# Fitting an antibody to rabphilin-3A, change by change

The surface this antibody covers on rabphilin-3A is a patch of beta sheet rich in lysine and arginine, bordered by loops carrying acidic, aromatic and aliphatic side chains. All structures and binding changes here are computational predictions, with no measurement to confirm them.

Target sequence: GSEANSYDSDQATTLGALEFSLLYDQDNSNLQCTIIRAKGLKPMDSNGLADPYVKLHLLPGASKSNKLRTKTLRNTRNPVWNETLQYHGITEEDMQRKTLRISVCDEDKFGHNEFIGETRFSLKKLKANQRKNFNICLERVI

Starting antibody Fv: VH: EVQLVESGGGLVQPGGSLRLSCAASGFDFDMHDMVWVRQAPGKGLEWVAFINDDDNKKYYADTMKGRFTISRDNSKNTLYLQMNSLRAEDTAVYYCTRLNEVINAYDVWGQGTLVTVSS VL: DIQMTQSPSSLSASVGDRVTITCSASSSINYVYWYQQKPGKSPKPWIYRTSNLLSGVPSRFSGSGSGTDFTLTISSLQPEDFATYYCQHNYDVPHTFGQGTKVEIK

Backbone model:
Amino acid sequence: GSEANSYDSDQATTLGALEFSLLYDQDNSNLQCTIIRAKGLKPMDSNGLADPYVKLHLLPGASKSNKLRTKTLRNTRNPVWNETLQYHGITEEDMQRKTLRISVCDEDKFGHNEFIGETRFSLKKLKANQRKNFNICLERVI
Amino acid sequence: EVQLVESGGGLVQPGGSLRLSCAASGFDFDMHDMVWVRQAPGKGLEWVAFINDDDNKKYYADTMKGRFTISRDNSKNTLYLQMNSLRAEDTAVYYCTRLNEVINAYDVWGQGTLVTVSS
Amino acid sequence: DIQMTQSPSSLSASVGDRVTITCSASSSINYVYWYQQKPGKSPKPWIYRTSNLLSGVPSRFSGSGSGTDFTLTISSLQPEDFATYYCQHNYDVPHTFGQGTKVEIK
Repeated sequence: GSEANSYDSDQATTLGALEFSLLYDQDNSNLQCTIIRAKGLKPMDSNGLADPYVKLHLLPGASKSNKLRTKTLRNTRNPVWNETLQYHGITEEDMQRKTLRISVCDEDKFGHNEFIGETRFSLKKLKANQRKNFNICLERVI
Repeated sequence: EVQLVESGGGLVQPGGSLRLSCAASGFDFDMHDMVWVRQAPGKGLEWVAFINDDDNKKYYADTMKGRFTISRDNSKNTLYLQMNSLRAEDTAVYYCTRLNEVINAYDVWGQGTLVTVSS
Repeated sequence: DIQMTQSPSSLSASVGDRVTITCSASSSINYVYWYQQKPGKSPKPWIYRTSNLLSGVPSRFSGSGSGTDFTLTISSLQPEDFATYYCQHNYDVPHTFGQGTKVEIK
């Protein structure tokens, strides 16, 4: 876009696509986040490959329980995780008020992770007990 | 308002210890890697230590030689630097700063806290 | 460690002058980052990923370079631009800074 204050100047390039699903199990107060795969991730390290993993943040919130992550996969731009991450103790009020931020990062040995892209989903849009599938293009929002 | 506020600086004798704190507000602290950077009077910026958002990866500049320990308490939105075996060359203003993961720059800095190591 | 060497260490210039600051890395890096610092103040991020201006940075500033050689350019120096500028990499640990370039009024 033309507005430098809103988005990273790299936004014109495709960052990759992410497939995942969400299920709020109302009876058990359990939000299930299945991270399936990504395709076409933009490489971030010098060898043109990524060591990607997915981070979840349940916002707003300040505890370690707000954060979940997948395993890191090695040397791939097309990772397949097929990993279900679960938030426990998630109330109807939480679902009305919170946003799930899902980000794809490239892990390096230094511990400074290279951000690839993200998506955000307002949990109030998720119907209880109904699995919702997503296949989205990753974005960078500054 | 996004803000970082350092505290705990002061005058200490060589060989002494000091613990610096950095209080974060206005952003989701637990989502961000954090860094200590120092600046000796009249000198340039020197990278000191790094801690990732999950408190499981820490890195230090070689000049600290195991004397400094970075830590964080995400429940209190606070970053720490424990400095032991202090030397005169550790005299500096110590800044905490946030690594913005999207742009990979240190985008928020505190005002700094002065540490003076002198007999 | 990757060393970052800035040139010049200081310069004097007049309002309206074109100013160029260079930053050389001891080995190849992906991007350079620039920070502005005024006396008694904390550094501010200025340019990220070599060429991208932070919000609020005037368009007279630009950044370029690749590999080991990078530049920050001010096309027409203004009174508020007198400060010290630091380059930095974050390609590897430690995230070293250049020694700084002090831009002073002539």

Antibody residues are marked VH or VL, and residues without a chain label belong to the target. Numbering runs sequentially along each chain and follows no antibody scheme. Each mutant is built on, and compared with, the baseline: the best design so far.

## 1. CDR-H2 and CDR-L1

Weaker or stronger: the antibody with VH Asn56Asp + VL Tyr31Arg?

Result: Stronger, by prediction. Both changes enter the baseline.

VL Tyr31 has no steady contact, whereas arginine forms salt bridges with the target's Asp45 and Glu114. The pose shifts, and VL Arg49 settles against Met44. VH 56 makes no lasting contact in either form. Pairing a positive charge with two acidic loop residues probably explains the gain, though neither change is tested alone.

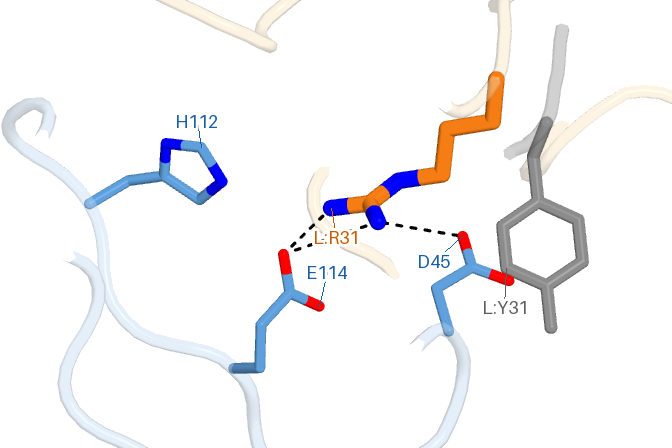
VL Tyr31Arg beside Asp45, His112 and Glu114, with the old side chain gray, the new one orange and target residues blue. Throughout, dashed lines are the polar contacts of just the one model drawn; the description keeps to bonds found in a majority of the models.

## 2. CDR-H3 and CDR-L3

What does VH Glu101Pro + VH Ile103Thr + VL Tyr91Ser + VL Asp92Ser do to affinity?

Result: It sharply lowers predicted affinity. The baseline stays.

In the baseline, VH Glu101 pairs with the target's Lys55 and Arg101, VH Ile103 rests on Ile142, and the two VL residues lie by Phe110. The mutant cannot be placed reliably, so its contacts are unknown. Proline removes a charge and constrains the loop, making it one suspect among four.

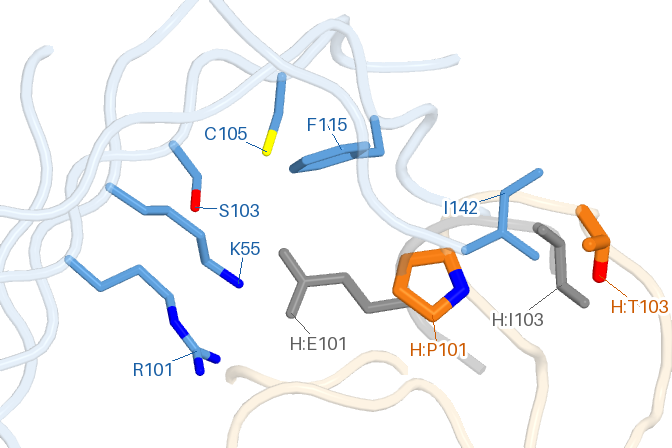
VH Glu101Pro + VH Ile103Thr, with target Lys55, Arg101, Phe115 and Ile142.

## 3. CDR-H3

What's the verdict on VH Asn104Val?

Result: Unfavourable, with weaker predicted binding. Asparagine stays.

VH Asn104 only brushes Asn113 and Glu114. Valine lies against His112, as VL Asn90 now does, but VL Arg49 loses its salt bridge to Glu114. The extra packing may not repay that lost charge pair.

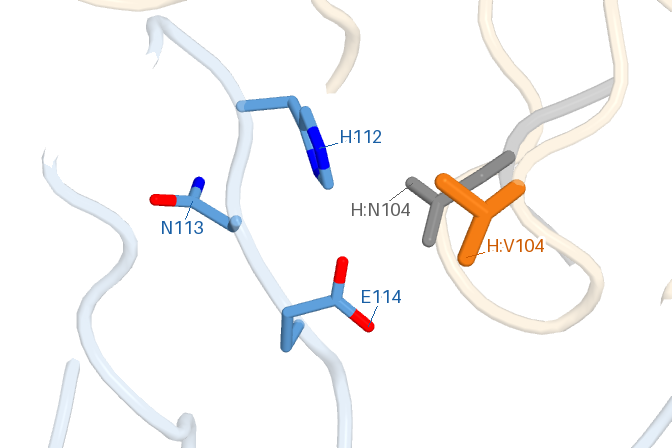
VH Asn104Val with target His112, Asn113 and Glu114.

## 4. CDR-H2 and CDR-H3

Is the antibody weaker or stronger with VH Tyr59Ser + VH Glu101Thr?

Result: Much weaker, in the prediction. Neither change is kept.

VH Tyr59 merely grazes Gly111, while VH Glu101 holds salt bridges to Lys55 and Arg101 that neutral threonine cannot make. No dependable pose emerges. Losing the acid is the likelier cause, although the tyrosine may matter too.

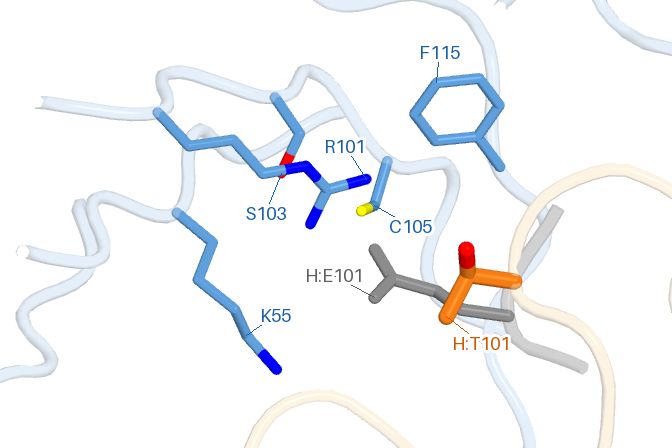
VH Glu101Thr with target Lys55, Arg101 and Phe115.

## 5. CDR-H1 and CDR-H2

How does VH Asp28Ser + VH Asp53Leu affect affinity?

Result: It lowers predicted affinity, so the baseline stands.

VH Asp53 bridges the target's Lys55 and Lys67. Leucine offers only a backbone hydrogen bond to Lys67, and serine at VH 28 gives up a faint touch on Leu59. Putting a hydrophobic group where an acid paired with two lysines is probably the larger cost.

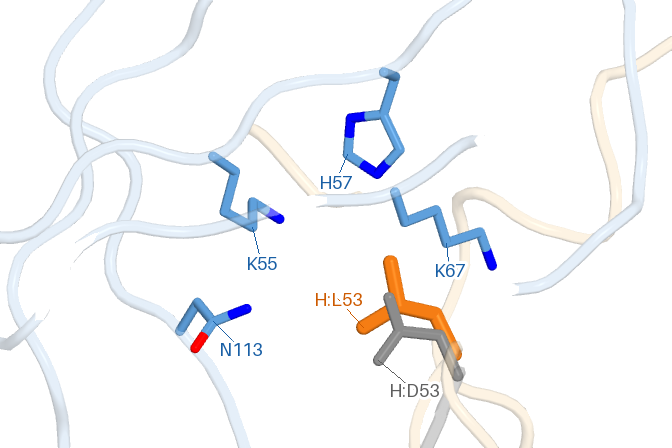
VH Asp53Leu with target Lys55, His57 and Lys67.

## 6. CDR-L3

What's the verdict on VL Asp92Ser?

Result: Neutral. Predicted binding is about the same, and aspartate stays.

VL Asp92 leans on Phe110, and the smaller serine loses that contact, which appears to be worth little. This change alone is therefore unlikely to explain mutant 2.

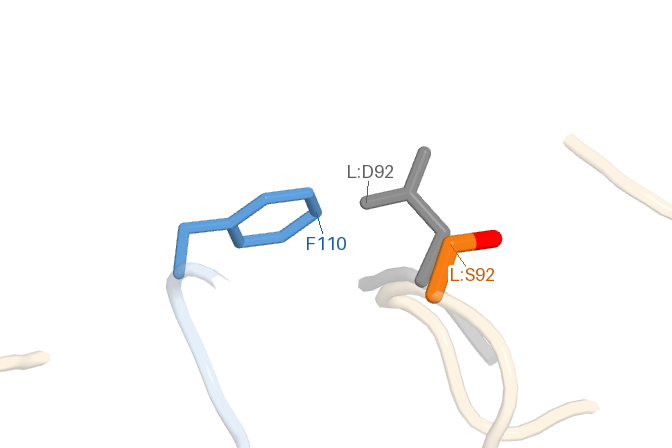
VL Asp92Ser with target Phe110.

## 7. CDR-L3

Weaker or stronger: the antibody with VL Asn90Asp?

Result: Stronger, as modelled. The change joins the baseline.

VL Asn90 makes a backbone hydrogen bond with His112, which the aspartate only skims. Elsewhere, VL Arg49 gains packing against Asp45. These contacts do not clearly explain the improvement.

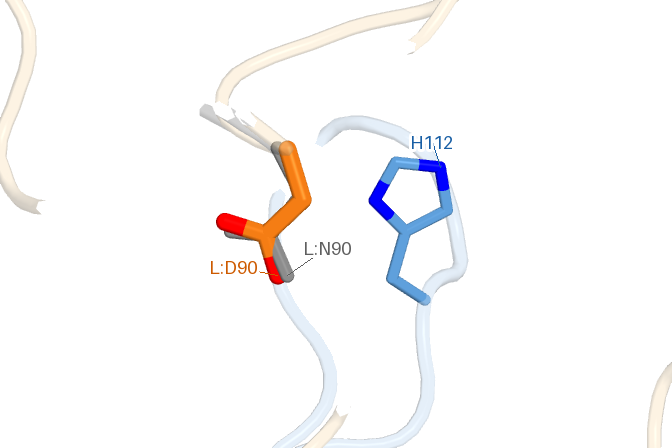
VL Asn90Asp with target His112.

## 8. The VH loops and CDR-L1

What does VH Asp28Glu + VH Lys58Ile + VH Glu101Arg + VL Ile29Val do to affinity?

Result: It greatly lowers predicted affinity. All four changes are dropped.

At VH 101, arginine trades the salt bridge with target Arg101 for one with Glu118 and packs against Phe115, but it sits near the like-charged Arg120. VH Glu28 turns from Leu59 to pair with Arg120, while VH 58 and VL 29 stay out of steady contact. Despite some new polar links, the antibody loses contacts with His57 and Lys67, suggesting a disturbed hold on the sheet.

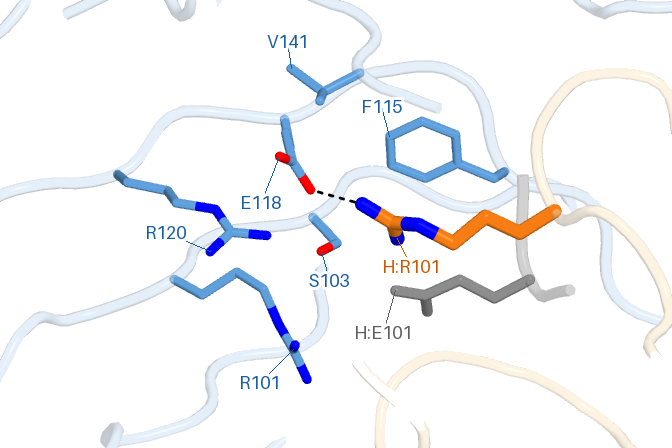
VH Glu101Arg with target Arg101, Phe115, Glu118 and Arg120.

## 9. CDR-H1 and CDR-H3

What's the verdict on just VH Asp28Glu + VH Glu101Arg?

Result: Strongly unfavourable, with far weaker predicted binding. The baseline holds.

Again VH 28 pairs with Arg120, and VH 101 swaps target Arg101 for Glu118. The pose shifts, VH Asp30 lets go of Lys67, and VH Met31 leaves His57. The other two changes in mutant 8 are thus not needed for a large loss.

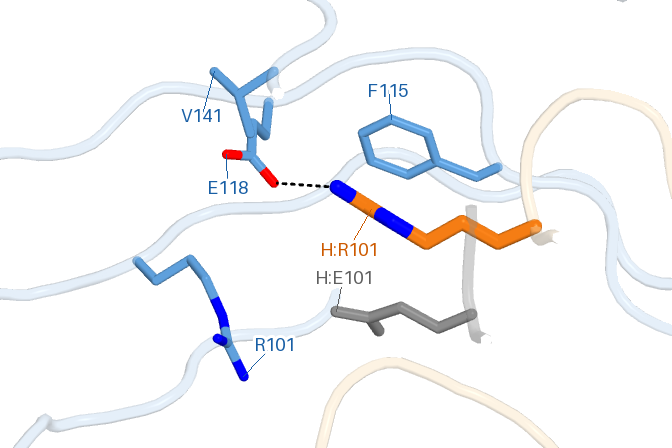
VH Glu101Arg with target Arg101, Phe115 and Glu118.

## 10. CDR-L3

Is the antibody weaker or stronger with VL His95Tyr?

Result: Neither, by prediction. The baseline keeps histidine.

VL His95 scarcely reaches target His112. The longer tyrosine packs against it and hydrogen-bonds to the backbone of Phe110, yet these added contacts bring no clear predicted benefit.

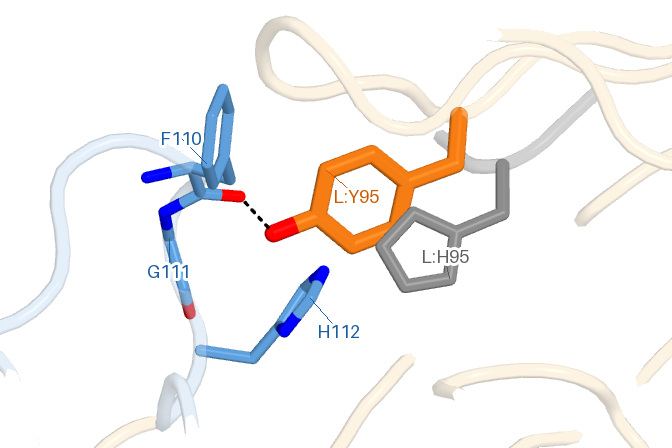
VL His95Tyr with target Phe110, Gly111 and His112.

## 11. CDR-H1, CDR-H3 and CDR-L3

How does VH Asp30Glu + VH Met31Asp + VH Val102Leu + VL Val93Gln affect affinity?

Result: Predicted affinity falls steeply, and nothing carries forward.

In the baseline, VH Asp30 contacts Lys67, VH Met31 lies across His57, Leu59 and Arg101, VH Val102 meets Phe115 and Arg140, and VL Val93 brushes His112. The mutant has no trustworthy pose. Replacing methionine's flexible, nonpolar chain with a short acid could spoil the packing, but the four effects cannot be separated.

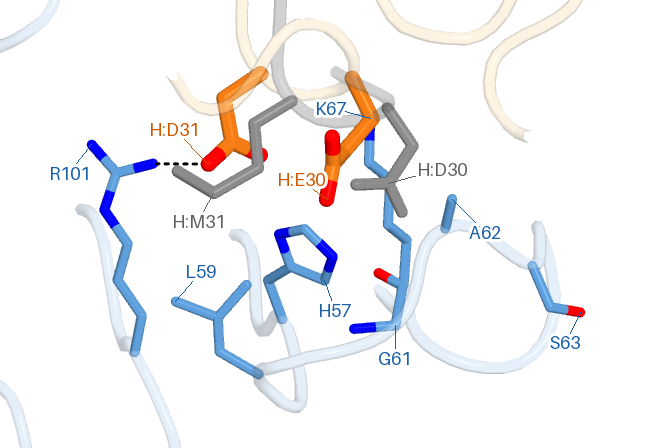
VH Asp30Glu + VH Met31Asp, with target His57, Leu59, Lys67 and Arg101.

## 12. CDR-H1

What's the verdict on VH Asp28Glu alone?

Result: Neutral. Predicted binding hardly moves, so the baseline stays.

The longer glutamate keeps the contact with Leu59 and adds a salt bridge to Arg120. That pair may gain little because water competes for both charges.

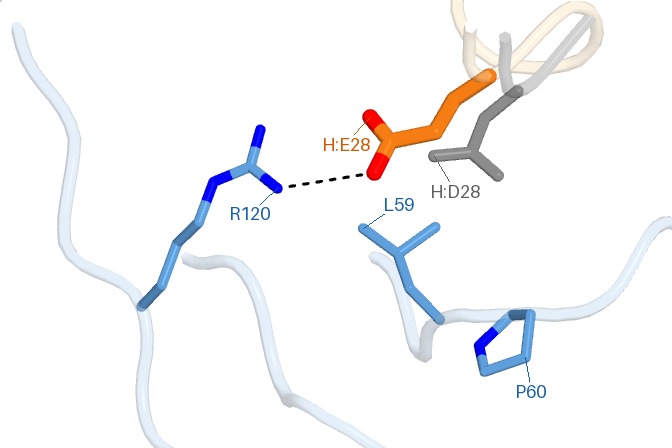
VH Asp28Glu with target Leu59, Pro60 and Arg120.

## 13. CDR-H3

Weaker or stronger: the antibody with only VH Glu101Arg?

Result: Far weaker, as computed. Glutamate stays.

The salt bridge to target Arg101 becomes a close approach of two positive charges. New contacts with Ser103, Phe115 and Glu118 do not compensate. This change is enough to account for mutants 8 and 9. Since the proline and threonine mutants also fare badly, the simplest inference is that this position needs its negative charge.

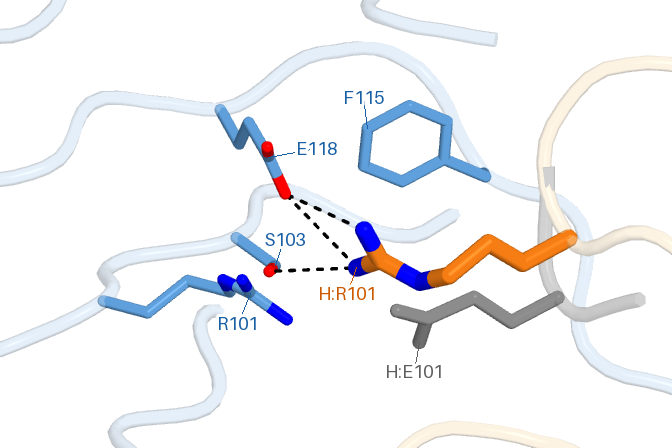
VH Glu101Arg with target Arg101, Ser103, Phe115 and Glu118.

## 14. CDR-H1, CDR-H3 and CDR-L3

What does VH Asp28Glu + VH Leu99Gln + VL Val93Pro + VL His95Tyr do to affinity?

Result: It raises predicted affinity. All four changes enter the baseline.

VH Leu99 has no steady contact, but glutamine both packs against His112 and hydrogen-bonds to it. VL 93 goes from brushing His112 to resting on Phe110. VH Glu28 stays on Leu59, and VL Tyr95 touches Phe110 and His112 only lightly. Other packing appears too: VH Phe50 on His112, VH Tyr59 on Phe110 and VH Glu101 on Phe115.

The changes at VH 28 and VL 95 are each neutral alone, which points to the glutamine, the proline or the combination. A closer fit around this target loop is a plausible reason.

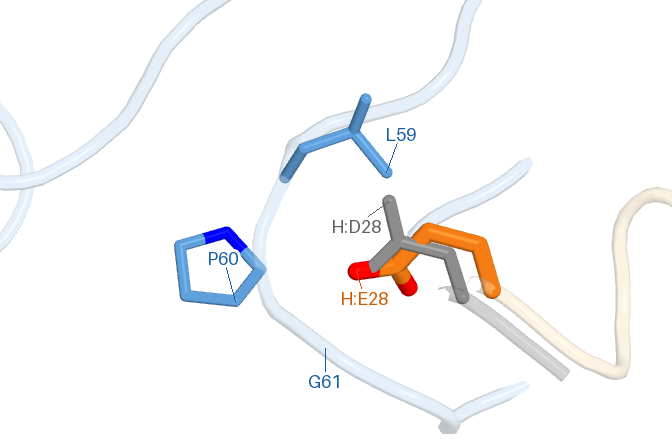
VH Asp28Glu with target Leu59, Pro60 and Gly61.

## 15. CDR-H1

What's the verdict on VH Asp33Asn?

Result: Neutral, with predicted binding essentially unchanged. Aspartate stays.

VH Asp33 skims Gly111, His112 and Asn113, while asparagine makes no steady contact. VH Phe50 and VH Gln99 also stop packing against His112. Neither this charge nor those packing contacts seem essential.

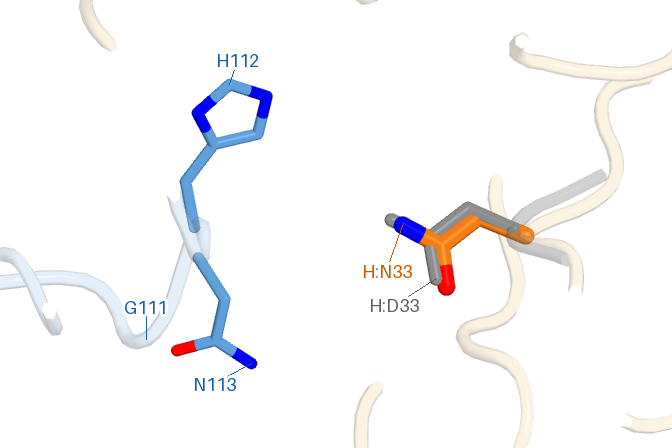
VH Asp33Asn with target Gly111, His112 and Asn113.

## 16. CDR-H2

Is the antibody weaker or stronger with VH Phe50Tyr?

Result: Neither, in the prediction. Phenylalanine stays.

Both rings lie against His112. The added hydroxyl finds no hydrogen-bond partner on the target, and VH Asn104 loses its packing on His112. Either aromatic residue appears to serve.

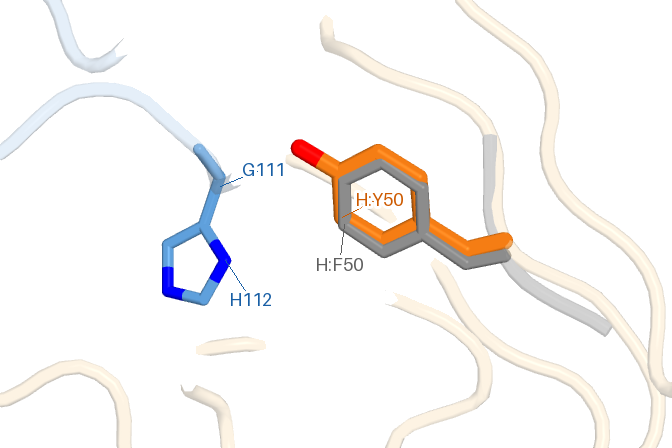
VH Phe50Tyr with target Gly111 and His112.

## The best design

Mutant 14 is the best overall, with a confidently modelled interface and far better predicted binding than the start. It carries VH Asp28Glu + VH Asn56Asp + VH Leu99Gln + VL Tyr31Arg + VL Asn90Asp + VL Val93Pro + VL His95Tyr.

Final sequence: VH: EVQLVESGGGLVQPGGSLRLSCAASGFEFDMHDMVWVRQAPGKGLEWVAFINDDDDKKYYADTMKGRFTISRDNSKNTLYLQMNSLRAEDTAVYYCTRQNEVINAYDVWGQGTLVTVSS VL: DIQMTQSPSSLSASVGDRVTITCSASSSINRVYWYQQKPGKSPKPWIYRTSNLLSGVPSRFSGSGSGTDFTLTISSLQPEDFATYYCQHDYDPPYTFGQGTKVEIK

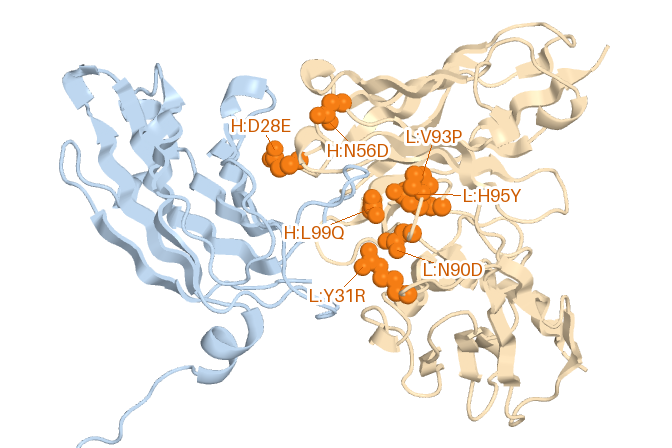
The whole final complex, with the target pale blue, the antibody pale orange and side chains that differ from the start as orange spheres.

## What this target wants

The predictions favor matching charge patch by patch. The basic sheet calls for acids: VH Glu101 facing target Arg101, VH Asp53 facing Lys55 and Lys67, and VH Asp54 facing Lys67. The acidic Asp45 and Glu114 call for positive partners, supplied by VL Arg31 and VL Arg49.

Around these pairs, the models place nonpolar side chains: VH Met31 over His57 and Leu59, VH Val102 on Phe115, and VH Ile103 on Ile142. These are only ever changed alongside other residues, so their individual worth is uncertain. The loop bearing Phe110 and His112 appears to suit aromatic rings at VH 50 and VH 59, proline at VL 93 and a hydrogen-bonding glutamine at VH 99. Aspartate is favored over asparagine at VL 90, for unclear reasons.

Above all, the predictions argue against reversing the charge at VH 101. They also discourage valine at VH 104 and, less directly, removing the acid at VH 101 or VH 53. An extra contact, such as a salt bridge from VH 28, need not improve predicted binding by itself.